User: The target is a thioredoxin family protein from Chloroflexota.

Target sequence: MHLPPPLFDPEREPVADVRAAFERAILDQKNVLIELGGDWCIWCHRLERFIRSHPELLYLRSFGFVHVKVHVEQDETDNDFIQRLPGFDGIPHFFVYQATGELLHSQDTELLEEGESYNYEKVWTFLATWGHATTGLH

Starting nanobody, numbered sequentially: QVQLQESGGGLVQPGGSLRLSCAASGSTLSDFFLGWYRQAPGKQRELVAAITSGGSTNLADSVKGRFTISRDNAKNTVYLQMNSLKPEDTAVYYCTARPLFSPVPYWGQGTQVTVSS

A model of the two together, with the target as the first chain:
Amino acid sequence: MHLPPPLFDPEREPVADVRAAFERAILDQKNVLIELGGDWCIWCHRLERFIRSHPELLYLRSFGFVHVKVHVEQDETDNDFIQRLPGFDGIPHFFVYQATGELLHSQDTELLEEGESYNYEKVWTFLATWGHATTGLH
Amino acid sequence: QVQLQESGGGLVQPGGSLRLSCAASGSTLSDFFLGWYRQAPGKQRELVAAITSGGSTNLADSVKGRFTISRDNAKNTVYLQMNSLKPEDTAVYYCTARPLFSPVPYWGQGTQVTVSS
């Protein structure tokens, strides 16, 4: 019996993963999408299922971003990595960064919800709006 | 508080070379995103080159093949080697340093580069 890999792996080191994402993003000329979440979080699983069930959304996420998932415990207010991030109210949460390290957008994913899942047009608009590579050249 | 000081600017003939340096004090730069921006008179400030903490680089299309960005973490310094200079490279050049997740980078005071025949 195989166990599926975790959606948000608590064994990974988040600073190292985020730095690797920025290295890749500068090379690929993409934005970085940081997703905060945890496998205990039902809304994190709902969001992933929603995006994966819509090929257009999955494409937009992959095309427009270097996507990194960061494990967060429910009460990690004293975690050094979390304390360095901009403020956020809950998970899942998205931060969009330019490859050069500038914060472009912070997305409360509650604003993308519809019922017990997500609204297609709102998620599409978020991914399409922020998934374009934006350098400081513009 | 990080302070950045550029040097190496000046007047140069077209086709010439300059090497800009930016030395930091107040913190080590090893974990920072570093970059060079320029602003020509009457134009918006633009990114010229960026280098990540891991050493990956990106250069503006207008300078690819002519400019190289590098960093020396031991000297707490970032460099911009500028070759085959053109009059359109005339600008004030600013170095930047951004800590991971910082909303605002640190900026240097700028150094003038003038390319004129």

Reply: Every structure and outcome discussed here is a computed prediction, and none is a laboratory measurement.

User: What does G55N do in the binder's CDR2? G55 only grazes target E23.

Reply: The variant is level with the parent by the score, so G55 stays. N55 also just brushes E23, which suggests the added amide finds no partner.

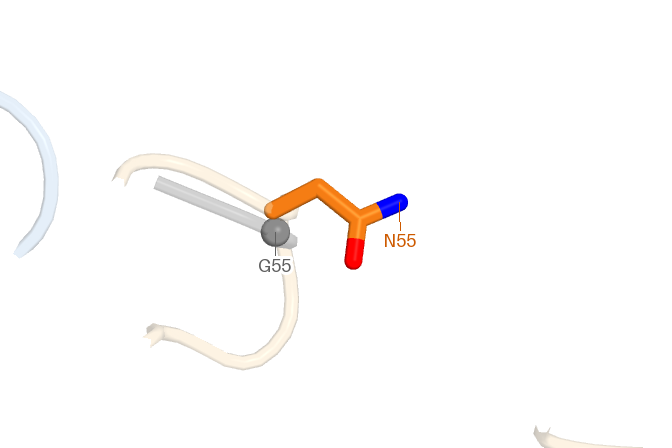
G55N, with the old residue gray and the new one orange; target residues, blue in close-ups, are too distant to appear here. The close-ups each come from a single predicted structure, whose polar contacts are dashed; the discussion ignores those that don't recur across predictions.

User: And F33L in CDR1? F33 rests against target F22, T100 and G101.

Reply: This is a far poorer predicted binder, and the model cannot place it reliably. Leucine is still hydrophobic, so the site probably needs the breadth of a flat ring.

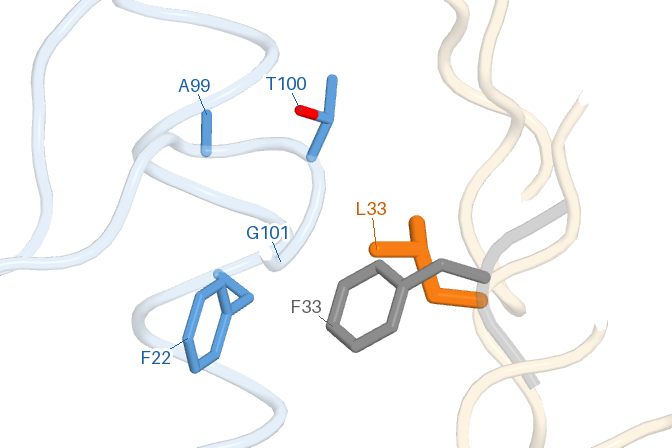
F33L beside target F22, A99, T100 and G101.

User: What about F33Y+R98L+L100E? Besides those F33 contacts, binder R98 in CDR3 touches target G101 and E102, and binder L100 touches target F22.

Reply: By the model, it is much less likely to bind, with no dependable pose. A charge beside target F22 could be costly, but no single substitution can be blamed.

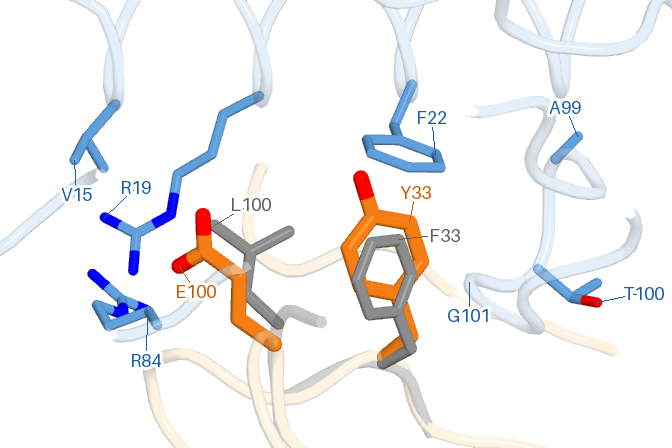
F33Y and L100E laid onto the parent's pose, near target R19, F22, T100 and G101.

User: How does S56T fare? S56 in CDR2 contacts target E23 and L27, hydrogen-bonding to E23 through both backbone and side chain.

Reply: It is inferior by the score. T56 keeps a side-chain bond to E23 and lies against target I26 and L27, but the backbone bond is gone. The extra methyl may shift the loop.

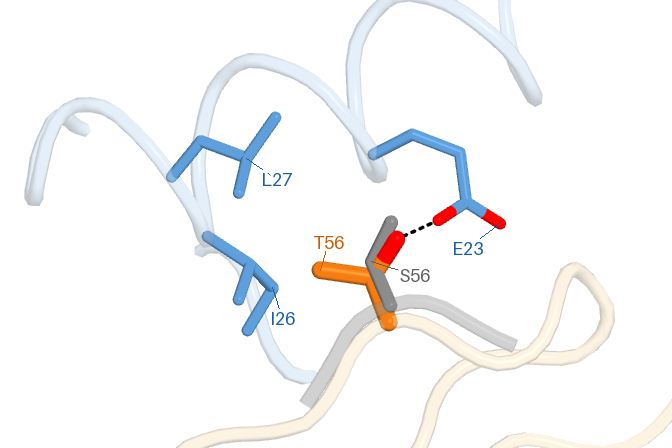
S56T with target E23, I26 and L27.

User: What happens with L100Y, where the binder's leucine leans on target F22?

Reply: The variant is expected to be a much weaker binder. No reliable complex emerges, perhaps because the long, rigid tyrosine does not fit against the target helix.

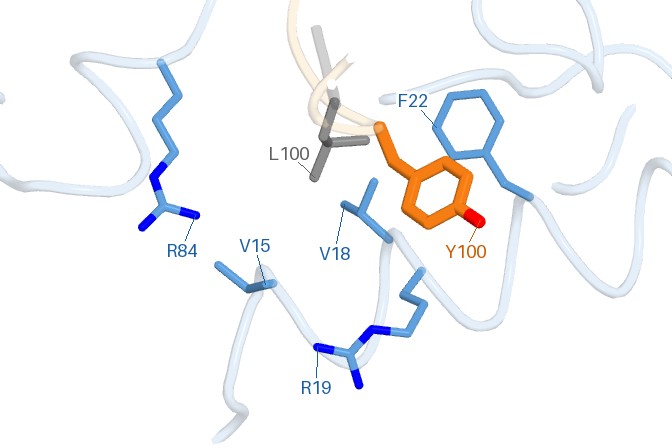
L100Y among target V15, V18, R19, F22 and R84.

User: And N58T in CDR2? N58 touches target I26 and hydrogen-bonds to its backbone.

Reply: It is superior by the score and becomes the parent. T58 loses the hydrogen bond but stays against I26. Binder S56 trades target L27 for I26, and binder L100 gains target V18. Nonpolar contact with I26 may be worth more than the amide's bond.

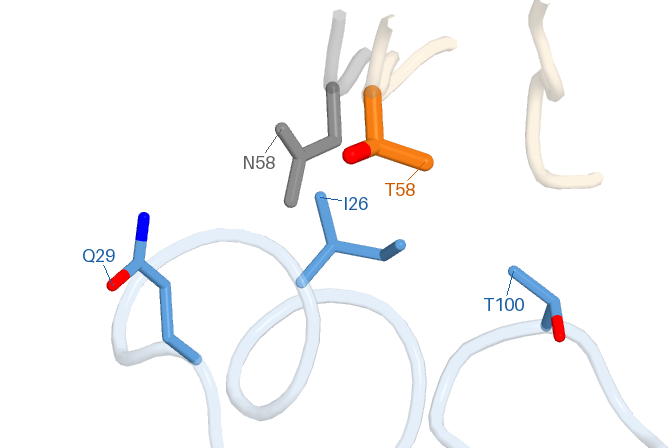
N58T near target I26, Q29 and T100.

User: What does T58R do to that contact with target I26?

Reply: The prediction is essentially unchanged, and T58 stays. R58 keeps I26 and reaches target Q29, while binder S56 regains target L27. Arginine's hydrocarbon stem probably stands in for threonine, with the extra contacts adding little.

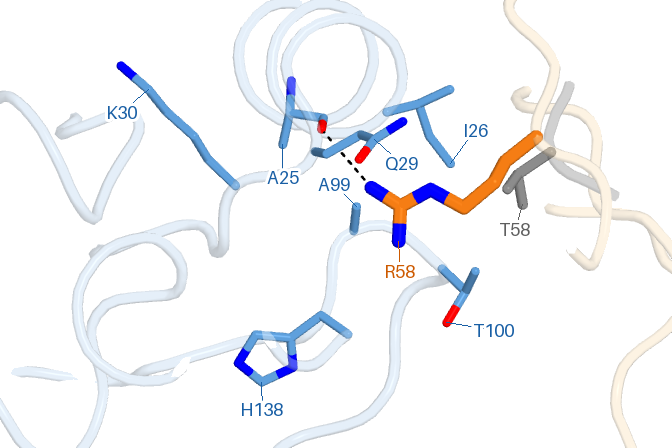
T58R with nearby target residues, including I26, Q29 and K30.

User: What about L100Y on this parent, where binder L100 touches target V18 and F22?

Reply: Again it is a far poorer predicted binder, with no trustworthy pose. The same result on two parents supports the idea that tyrosine is too bulky here.

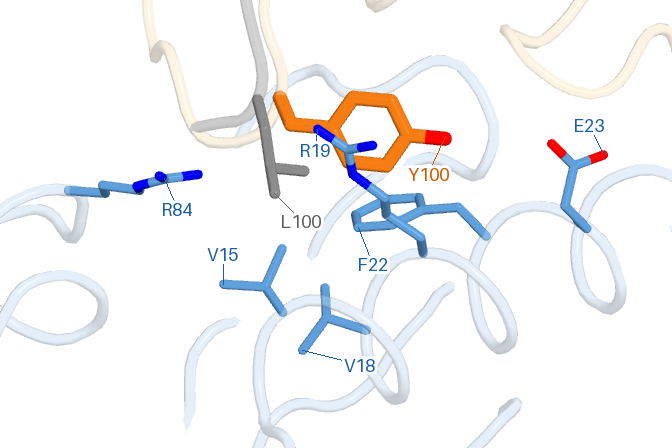
L100Y near target V18, R19, F22 and E23.

User: And F33N+S56H+T58Y? F33 covers target F22, T100 and G101, S56 bonds to target E23, and both S56 and T58 touch target I26.

Reply: The model finds it much less likely to bind and cannot settle on a placement. Losing the ring at 33 is a plausible cause, given F33L, but the two larger CDR2 side chains may contribute.

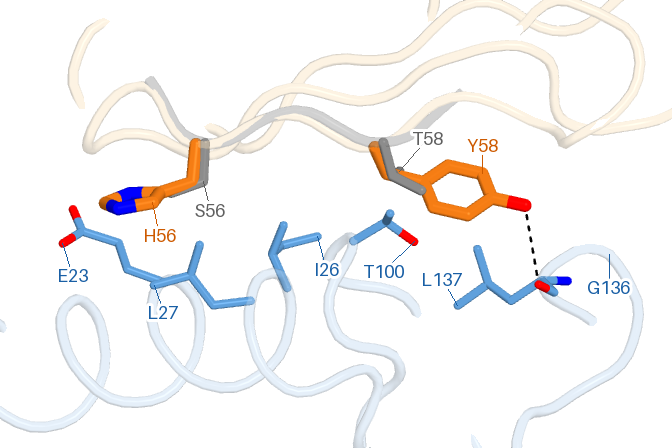
S56H and T58Y near target E23, I26, L27 and L137.

User: How about F101L in CDR3? F101 sits in a pocket of target V18, I34, F81, R84, L85 and Y97.

Reply: This is a better predicted binder and the new parent. L101 exchanges I34 for target F22, keeps the other contacts and adds a backbone hydrogen bond with Y97. Binder L100 gains target R19, while binder S56 loses its backbone bond to target E23. Leucine may let the loop seat differently while still suiting the greasy pocket.

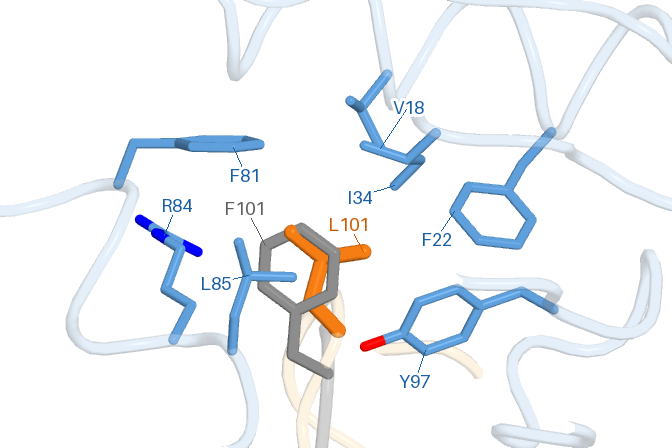
F101L among target V18, F22, I34, F81, R84, L85 and Y97.

User: What comes of L29I+S56G+L101F? L29 in CDR1 has no lasting target contact, S56 bonds to target E23 and touches I26, and L101 occupies that pocket.

Reply: It is expected to be a stronger binder, and all three substitutions carry forward. I29 remains off the interface, G56 bonds to E23 through its backbone, and F101 recovers its earlier contacts. Binder D31 adds a backbone bond with target R19, while binder L100 loses target V18.

Since leucine outranks phenylalanine at 101 when tested alone, the gain may come from glycine easing the CDR2 turn or isoleucine adjusting CDR1. No variant isolates either.

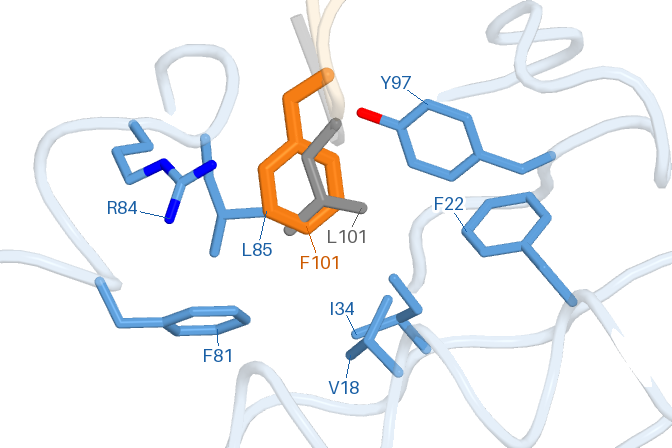
L101F among target V18, F22, I34, F81, R84, L85 and Y97.

User: And S53N in CDR2? S53 only skims target R19 and E23.

Reply: By the score, it is far inferior. N53 presses on R19, and the salt bridge between R19 and binder D31 disappears. The larger side chain probably disturbs that pairing.

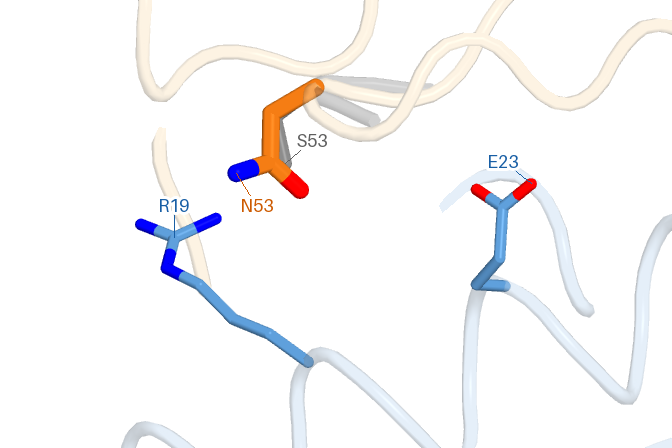
S53N beside target R19 and E23.

User: What does G54R do? The binder's G54 backbone hydrogen-bonds to target E23.

Reply: It gives a much poorer predicted binder. The bond is lost, and R54 lies against target R19. That brings two positive charges together, and the turn may also need glycine's flexibility.

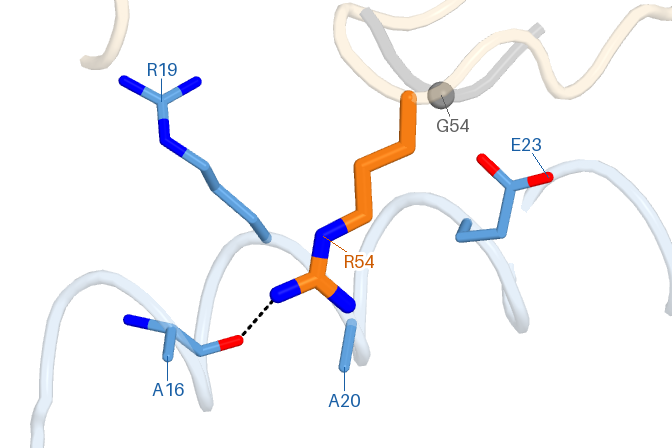
G54R with target A16, R19, A20 and E23.

User: What about P99G in CDR3? P99 makes no persistent contact with the target.

Reply: The variant is far less likely to bind, by the model. G99 makes none either, so contacts do not explain the result. Proline may hold CDR3 in a shape that presents binder L100 and F101.

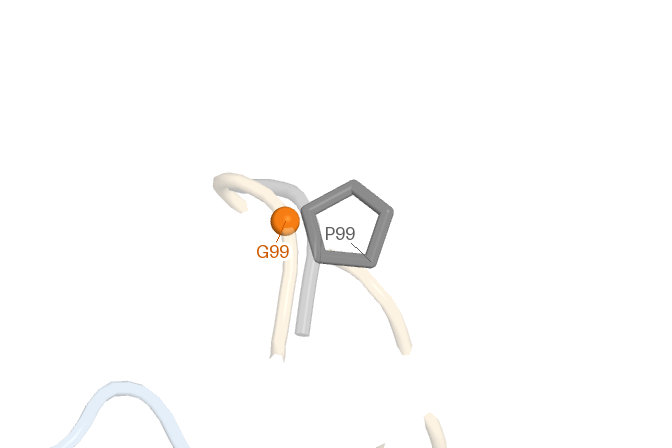
P99G, with no target residue near enough to be drawn.

User: And T58M, where the binder's threonine rests on target I26?

Reply: It scores about the same, so the parent keeps T58. M58 also rests on I26, consistent with several side chains being able to supply nonpolar contact there.

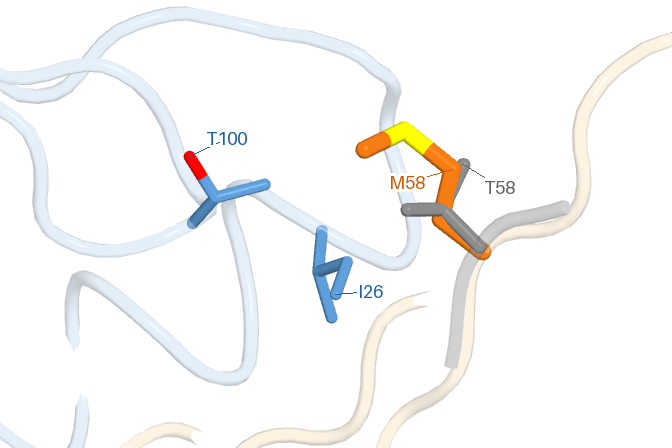
T58M near target I26 and T100.

User: Which design is best overall?

Reply: The one carrying L29I+S56G+N58T relative to the start, with F101 restored. It is a far better predicted binder than the starting nanobody, and its interface is modelled with confidence.

Its sequence: QVQLQESGGGLVQPGGSLRLSCAASGSTISDFFLGWYRQAPGKQRELVAAITSGGGTTLADSVKGRFTISRDNAKNTVYLQMNSLKPEDTAVYYCTARPLFSPVPYWGQGTQVTVSS

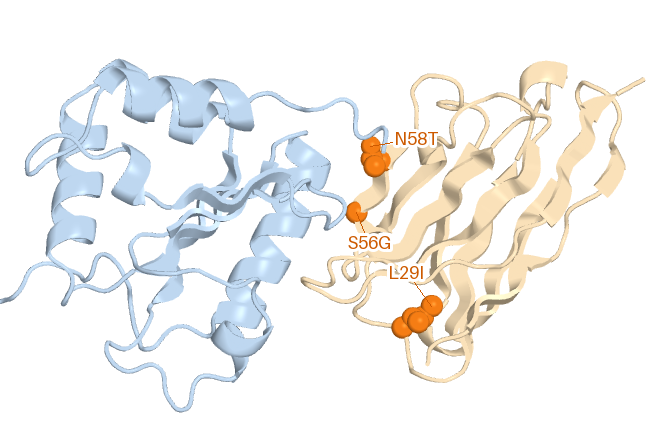
The final complex, with the target pale blue, the binder pale orange and the side chains that differ from the start as orange spheres.

User: What does this target want from a binder?

Reply: The predictions favor a hydrophobic center. Binder F33 covers target F22, T100 and G101, binder L100 lies against target R19 and F22, and phenylalanine or leucine at binder 101 fills the pocket around target V18, F81, L85 and Y97. Binder R98 borders target G101 and E102, though it is never varied alone.

Around that center, they favor binder D31 paired with target R19, and a compact CDR2 whose T52, G54 and G56 hydrogen-bond to target E23. At binder 58, threonine, methionine and arginine serve about equally against target I26.

In the binder, they argue against leucine at 33, tyrosine at 100, larger side chains like N53, R54 or T56, and glycine in place of P99, even though that proline has no steady contact with the target.